# A nanobody against a PqqD family protein

The target, a PqqD family protein from Pseudomonadota: MPVLQDSSVLALSEGVSYQSLGEGEGGVVLHIESGQLFTCNDTTSAFLSAIDGRRSFQELVRTLLEMFDVSEEKLRSDLIALAEQLQQEGIVTIQ

The starting binder, a 126-residue nanobody: QVQLQESGGGLVQAGGSLTLSCAVSGLTFKILLNGWFRQAPGKEREFVAAITWSGGIEYYTDSVKGRFTISRDNAKNTVFLQMNSLKPEDTAVYYCAALIRDEDKEDEPLVRLAYWGQGTQVTVSS

Predicted structure:
């Protein structure tokens, strides 16, 4: 699997459907081919909503900093771990 | 921990209506959301509709908006999918799902705790 860098551009994987359940309710991810279904928390929902196949990881961090009351260091650490988990589950890819 | 059983499928003519039911049992207090998914022959399983267990917030895939309504009856622990104006393209096996939040993992970014029913066939003929 590719290593995540600040310049990495993330996209939702082919065959993945994401749906926000509304503020404070998180979201739902469906991996269409496997039929696997995930729930996700608010941070994951915001992250997935911001992924457009054009933004770099650094830009995603900046976008989410405006939405959450957290230090950049903490958010960045959490988003690195999140992105790696999403890659492992086949939900996102590095372009 | 959660069991789901669908009913109400069958054969219906285009333009007709069906109501699917999903009886939910077990540790229902852990359910965050119920959903309906479908799988047509030769296609992947796709999302149809979902409803939050509390608050009643509803979500629909675009192809069913205005035609399908998801609802629930908390007293009966039953989730419904009212399907109106049915089209041959709606032909599929319909699956009920329950998405669970594990109390020990409430802050987890991504949790795979979905339970599925056995499915009920809906066939829409012209």
């Amino acid at each position: 699997m590719p290593v995540l860098q600040d310049s990495s551009v993330l996209a939702l994987s082919e065959g993945v459907s994401y749906q926000s359940l509304g503020e404070g309710e998180g979201g739902v991810v469906l991996h269409i081919e496997s039929g696997q279904l995930f729930t996700c928390n608010d941070t994951t929902s915001a992250f997935l909503s911001a992924i457009d196949g054009r933004r770099s990881f650094q830009e995603l961090v900046r976008t989410l900093l405006e939405m959450f009351d957290v230090s950049e260091e903490k958010l960045r650490s959490d988003l690195i771990a999140l992105a790696e988990q999403l890659q492992q589950e086949g939900i996102v890819t590095i372009q | 921990q959660v069991q789901l059983q669908e009913s109400g499928g069958g054969l219906v003519q285009a333009g007709g209506s069906l109501t699917l039911s999903c009886a939910v049992s077990g540790l229902t207090f852990k359910i965050l959301l119920n959903g309906w998914f479908r799988q047509a022959p030769g296609k992947e399983r796709e999302f149809v509709a979902a409803i939050t267990w509390s608050g009643g917030i509803e979500y629909y895939t675009d192809s069913v908006k205005g035609r399908f309504t998801i609802s629930r009856d908390n007293a009966k622990n039953t989730v419904f999918l009212q399907m109106n104006s049915l089209k041959p393209e709606d032909t599929a096996v319909y699956y009920c799902a329950a998405l669970i939040r594990d109390e020990d993992k409430e802050d987890e970014p991504l949790v795979r705790l979905a339970y599925w029913g056995q499915g009920t066939q809906v066939t829409v003929s012209s």

Numbering is sequential along each chain and follows no antibody scheme. Residues belong to the binder unless marked as the target's.

The site combined strands, helices and loops. The binder's CDR3 ran along a target strand, with V111 and P109 forming backbone hydrogen bonds to target T39 and N41, respectively. Between them, L110 lay among target F38, L86 and I91. A second nonpolar patch, target L21, V28, L30 and L37, met L33, F37, Y59 and L99.

All structures and effects on binding described here were computed and should be read as plausible estimates, not measurements. Each mutant was compared with the parent sequence, meaning the best design up to that point.

## Mutant 1

Following Y59->F + L110->H + V111->R, the binder was predicted to bind far more weakly, and the changes were dropped. In the parent sequence, Y59 in CDR2 hydrogen-bonded to the backbone of target L21 and G22, while L110 and V111 held CDR3 in place. The mutant could not be placed reliably. Losing the hydroxyl, putting a polar ring among nonpolar residues, or adding charge at the paired strand could each have contributed.

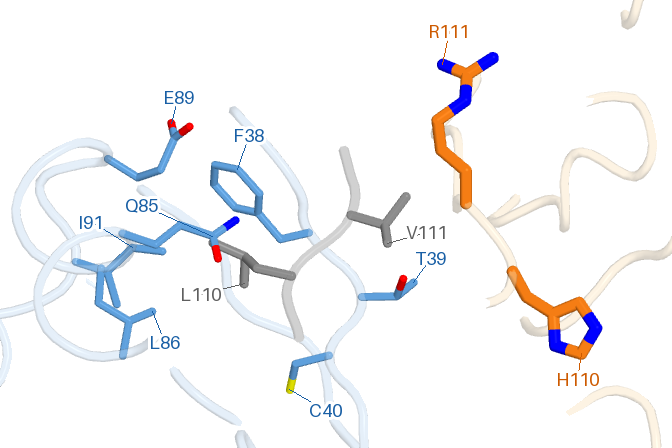
L110->H and V111->R are overlaid on the parent pose near target F38, T39, L86 and I91, with old side chains gray, new ones orange and target residues blue. Throughout, dashed lines are the polar contacts of just the one model drawn; the text goes by what most predictions agree on, which may be fewer bonds.

## Mutant 2

P109->T made the nanobody a looser binder in the prediction and was rejected. The proline had rested against target L82 while its backbone bonded to target N41 and T44. No dependable complex emerged with threonine. The ring probably supplied both a nonpolar contact and a restrained backbone suited to those bonds.

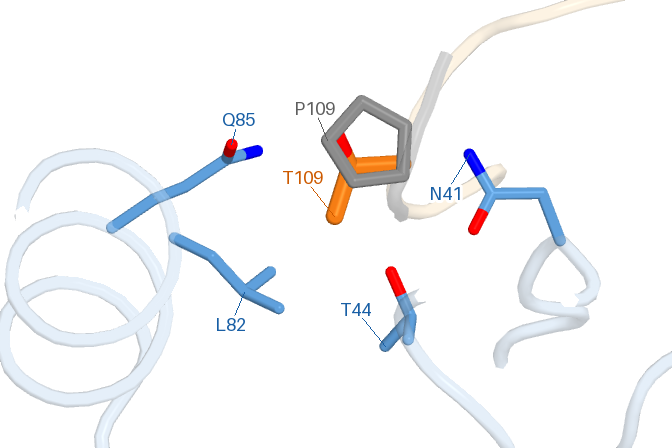
P109->T is shown beside target N41, T44, L82 and Q85.

## Mutant 3

For R112->S, the computed call was no difference, and the parent sequence stood. This CDR3 arginine had formed a salt bridge with target E89 and a hydrogen bond with target Q36. Serine gave up both, but stayed against target F38 and bonded to the backbone of target L37, apparently an even exchange.

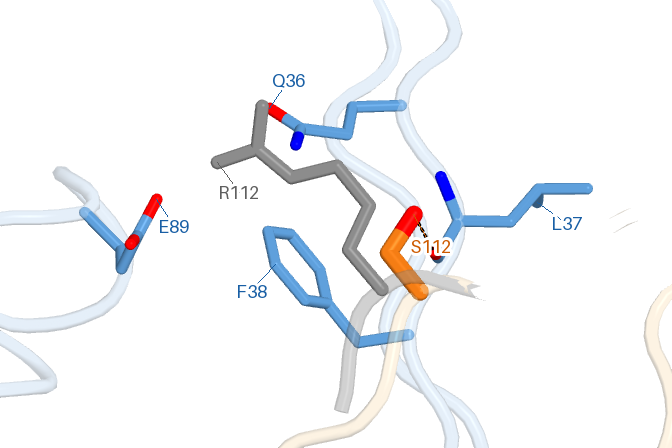
R112->S is shown with target Q36, L37, F38 and E89.

## Mutant 4

The binding prediction for L33->T + I57->V + I100->L was essentially no change, and none was kept. In CDR1, T33 retained the contact with target L21 but lost target V28, while positions 57 and 100 remained marginal. A new hydrogen bond from S54 to target E25 may have offset this loss and the separation of P109 from target L82.

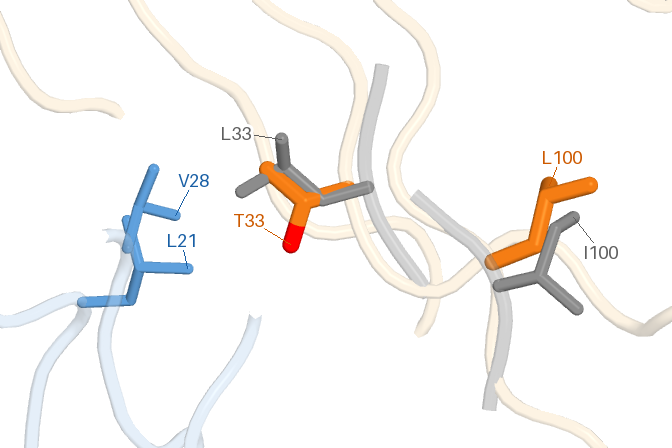
L33->T and I100->L are shown with target L21 and V28.

## Mutant 5

Following D107->G + R112->P + A114->V, the binder was expected to bind about as strongly as before, so the parent sequence remained. Glycine preserved the bond to target N41, which needed only backbone, and valine met target L37 as alanine had. Proline kept only the contact with target F38, again suggesting that the arginine's salt bridge was dispensable.

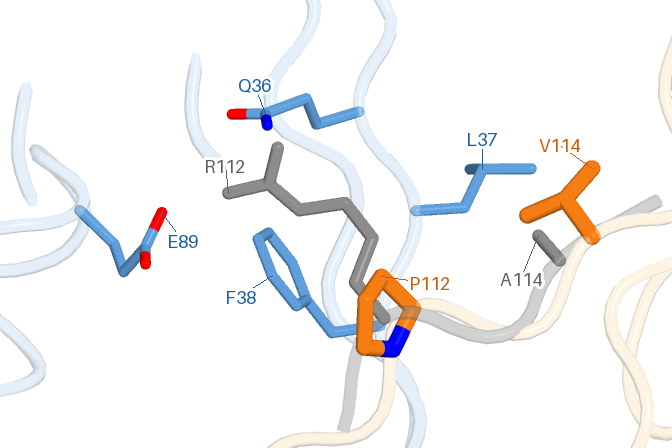
R112->P and A114->V are shown with target Q36, L37, F38 and E89.

## Mutant 6

L110->A + V111->T + R112->Y gave a far looser predicted binder than the parent sequence and was discarded. No trustworthy pose was available to explain it. Alanine was probably too short to replace leucine among target F38, L86 and I91, although the two neighboring changes could have shared the blame.

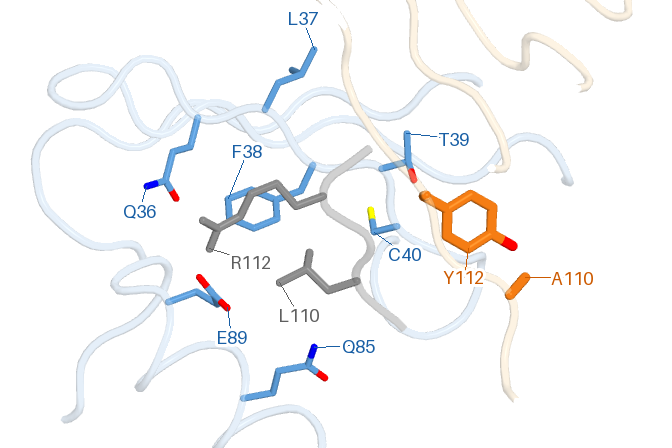
R112->Y and L110->A are overlaid on the parent pose near target Q36, L37, F38 and E89.

## Mutant 7

For T52->R + L110->E + R112->D, the computed call was worse, and the changes were dropped. T52 had only grazed target E25, and the new contacts were uncertain. Glutamate plausibly suited leucine's nonpolar surroundings poorly, while aspartate may have repelled target E89, the arginine's former partner.

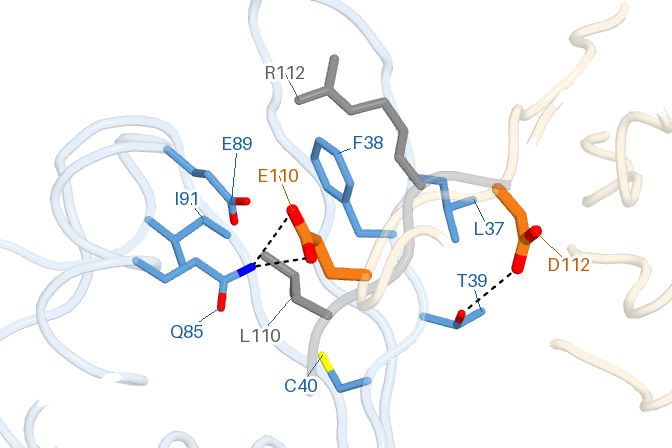
L110->E and R112->D are shown near target F38, Q85, E89 and I91.

## Mutant 8

The binding prediction for L32->M was no appreciable change, and it was not adopted. This CDR1 leucine had just brushed target T39, and methionine found no lasting partner, so little contact was at stake.

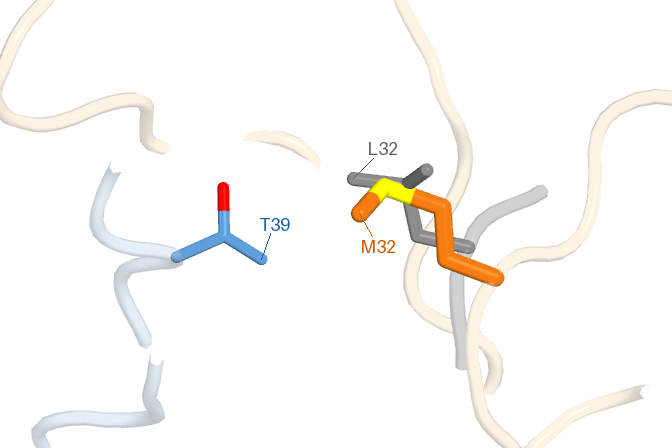
L32->M is shown with target T39.

## Mutant 9

Following L33->P + P109->L + L110->V, the binder was predicted to bind far more weakly, and the parent sequence stood. All three original residues had made nonpolar contacts, including L33 with target V28, P109 with target L82 and L110 with target F38. The mutant had no reliable pose. Since the replacements were also nonpolar, side-chain shape or backbone geometry presumably mattered.

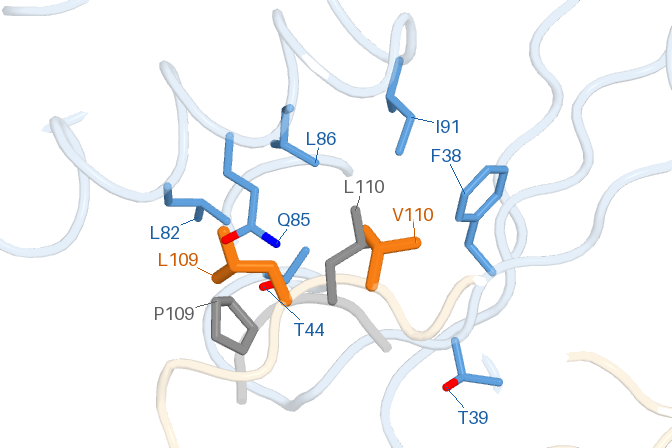
P109->L and L110->V are shown near target F38, L82, L86 and I91.

## Mutant 10

L32->A + T52->I + R112->S made the nanobody a far tighter binder in the prediction, and this mutant became the parent sequence. In CDR2, where threonine had skimmed target E25, isoleucine lay against target Q19 and V28. A32 lightly touched target L21, V28 and T39, and S112 again bonded to the backbone of target L37. Elsewhere, L99 reached target F38 and R101 bonded to the backbone of target E25, while Y59 lost its bond to target L21.

Because R112->S alone had been neutral, the gain probably required one or both of the other changes. Added nonpolar contact at position 52 was a plausible contributor, but was never isolated.

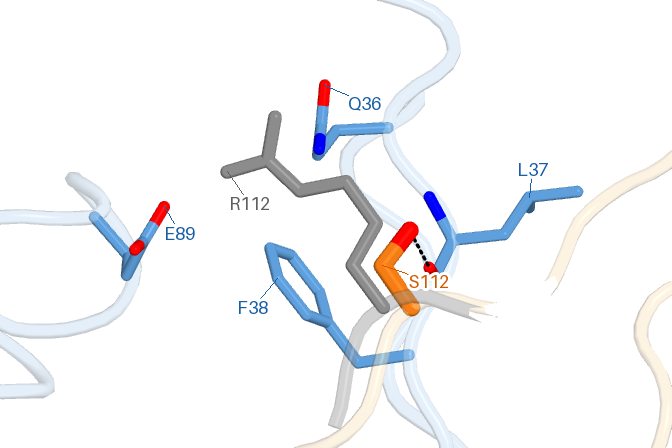
R112->S is shown in this mutant beside target Q36, L37, F38 and E89.

## Mutant 11

For W53->K, the computed call was better, and the change was carried forward. Neither residue at this CDR2 position held a steady contact with the target, so direct contacts did not explain the gain. In CDR3, P109 settled against target L82 and Q85, and a backbone bond to target N41 passed from D107 to E106.

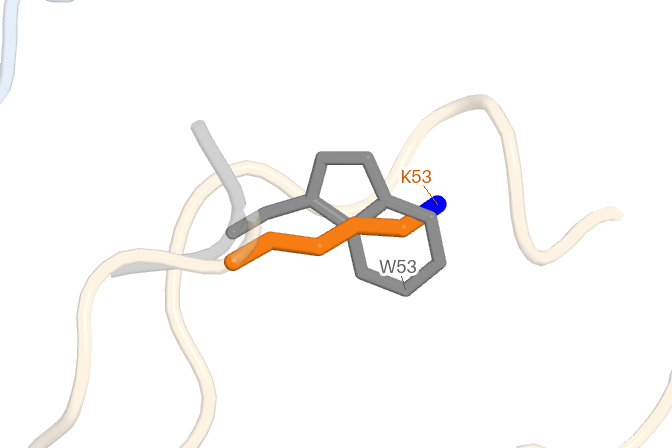
W53->K is shown with no target residue near enough to draw.

## Mutant 12

The binding prediction for E106->H + D107->Q + P109->S was a loss, and the changes were rejected. Q107 took over the backbone bond to target N41 from position 106. Serine kept proline's backbone bonds but lost its contacts with target L82 and Q85, and L110 parted from target L86. This was consistent with a role for the proline ring, as inferred from mutant 2.

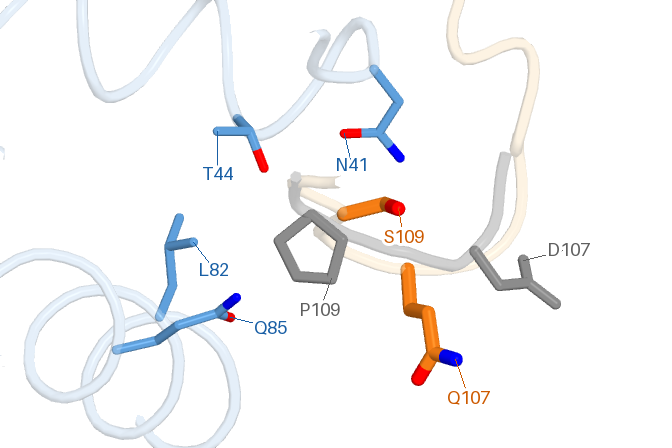
P109->S and D107->Q are shown with target N41, T44, L82 and Q85.

## Mutant 13

Following A32->I + Y59->G + E108->R, the binder was expected to bind far more weakly, and none was kept. I32 made fuller contact with target L21, V28 and T39, and R108 retained the backbone bond to target N41. Glycine, however, left nothing where tyrosine had covered target S17 and L30. That was the most visible loss, though crowding at 32 or charge reversal at 108 could also have mattered.

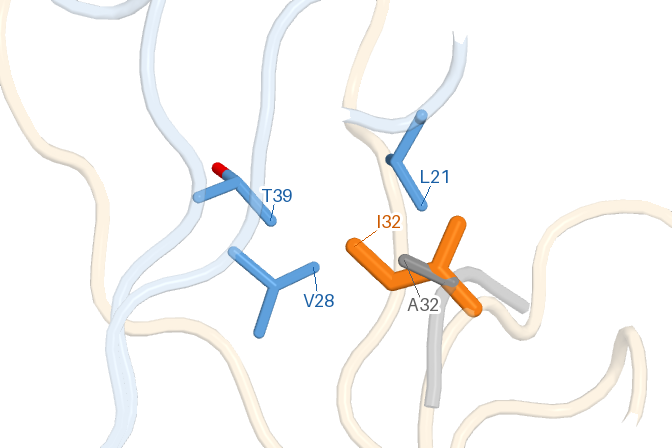
A32->I is shown with target L21, V28 and T39.

## Mutant 14

F29->E left the modelled binder neither tighter nor looser, and the parent sequence stood. This CDR1 position had no stable target contact before or after, which probably explained its tolerance of a charge.

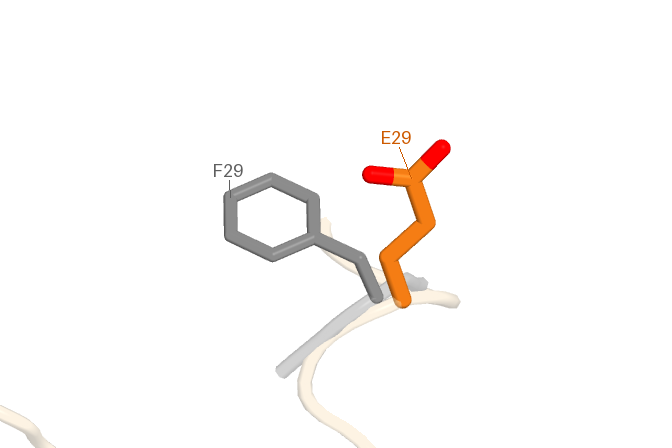
F29->E is shown with no target residue within drawing range.

## Mutant 15

For L33->F + Y59->R + L99->T, the computed call was far worse, and the changes were discarded. Position 33 moved from target L37 to target L21 and V28, and position 59 left target S17 and L30 for target L21. The smaller T99 no longer reached target F38. The new contacts apparently could not repay the reduced coverage of the target's strands.

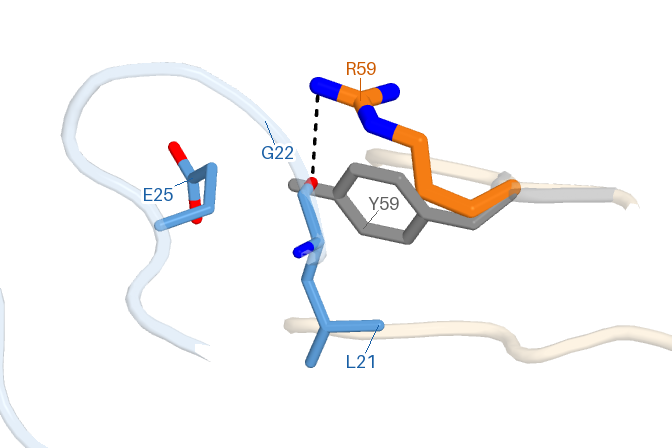
Y59->R is shown near target L21, G22 and E25, with the parent binder overlaid on the new pose.

## Mutant 16

The binding prediction for Y59->I + L99->R + S112->G was a large loss, and the parent sequence remained. The binder shifted, with I59 meeting target L21 instead of target S17 and L30. R99 hydrogen-bonded to target T39 but abandoned target L37 and F38, a surface presumably ill suited to its charge. Glycine lost serine's bond to target L37. These effects could not be separated.

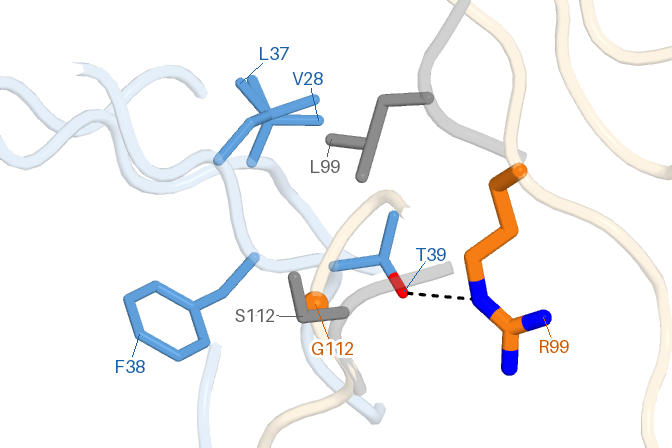
L99->R and S112->G are shown with target V28, L37, F38 and T39.

## Mutant 17

Following F29->E + I100->V + E106->A, the binder was predicted to bind more strongly, and all three changes entered the parent sequence. E29 stayed clear of the target, and V100, like isoleucine, only grazed target T39. The backbone bond to target N41 returned from position 106 to D107. Y59 gained a hydrogen bond to target Q19 and L99 reached target V28, although R101 lost a salt bridge with target E25. The benefit appeared indirect and, since F29->E alone had been neutral, probably involved at least one CDR3 change.

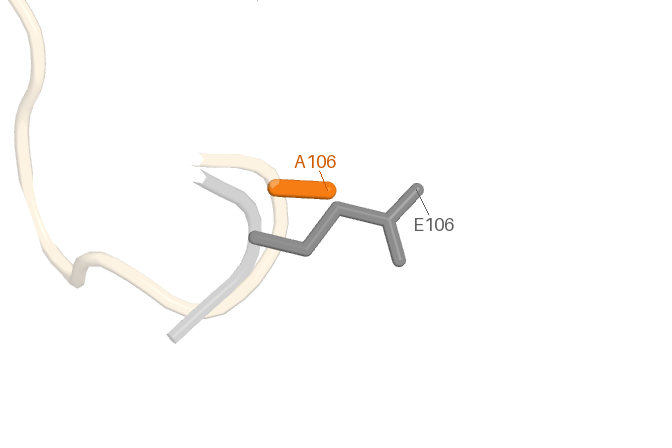
E106->A is shown with no target residue close enough to include.

## Mutant 18

S112->W gave a far looser predicted binder and was rejected. Tryptophan lay against target L37 and F38 but lacked serine's hydrogen bond to the target backbone. Y59 also lost its bond to target Q19, and L99 left target V28. Since arginine and proline had earlier been tolerated without serine's bond, the rigid bulk of the indole was the likelier problem.

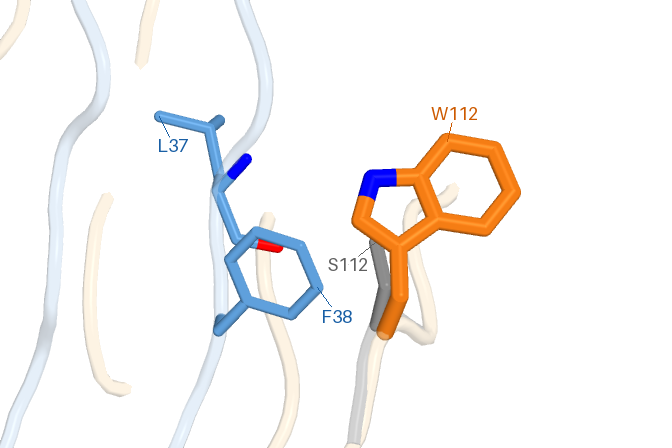
S112->W is shown with target L37 and F38.

## Mutant 19

For S54->N, the computed call was no difference, and serine was retained. It had only brushed target L21 from CDR2, and asparagine made no persistent contact. Y59 lost its bond to target Q19 while R101 regained its salt bridge with target E25, perhaps in compensation.

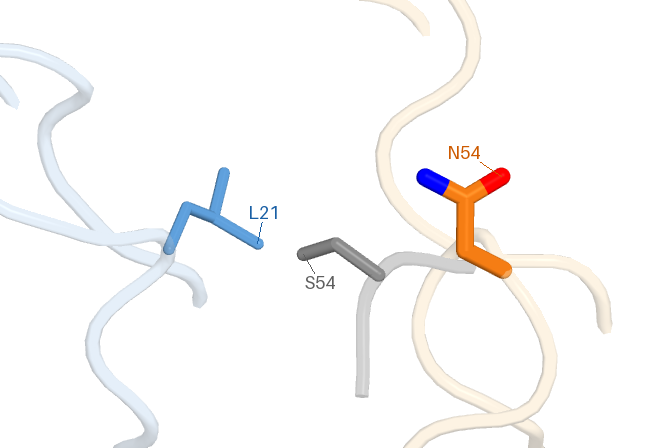
S54->N is shown with target L21.

## The best design and the target's preferences

Mutant 17 was the best design, with far better predicted binding than the start and a confidently modelled interface. It carried F29->E + L32->A + T52->I + W53->K + I100->V + E106->A + R112->S.

Its sequence: QVQLQESGGGLVQAGGSLTLSCAVSGLTEKIALNGWFRQAPGKEREFVAAIIKSGGIEYYTDSVKGRFTISRDNAKNTVFLQMNSLKPEDTAVYYCAALVRDEDKADEPLVSLAYWGQGTQVTVSS

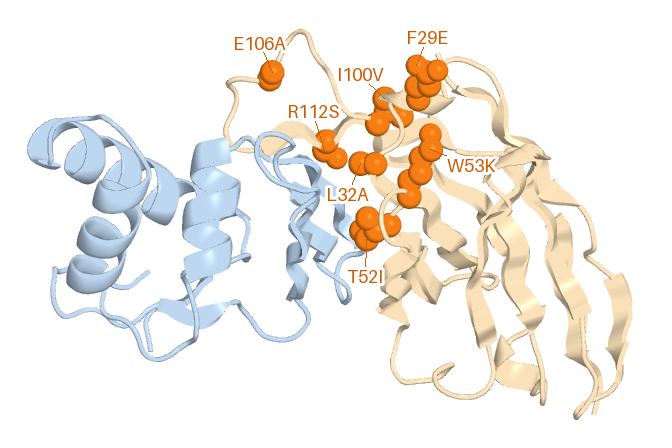
The final complex is shown with the target pale blue, the binder pale orange and the side chains that differ from the start as orange spheres.

The predictions favored a CDR3 whose backbone, from 107 to 111, bonded to target T39, N41 and T44. Within it they favored proline at 109, against the target helix, and leucine at 110, among target F38, L86 and I91. Every mutant that replaced L110 fared worse, although each carried other changes. Serine suited position 112, and no salt bridge to target E89 was needed.

Across the target's strands, the predictions favored leucine at 99 and tyrosine at 59, with a small alanine at 32 and a nonpolar isoleucine at 52, all on evidence from combined changes. Framework F37 and F47 completed the nonpolar face, and lysine was preferred to tryptophan at 53 despite making no steady contact. The predictions argued against small polar residues at 109 and a bulky ring at 112, and against combinations that shortened or charged L110, made position 99 polar, or removed the aromatic ring at 59.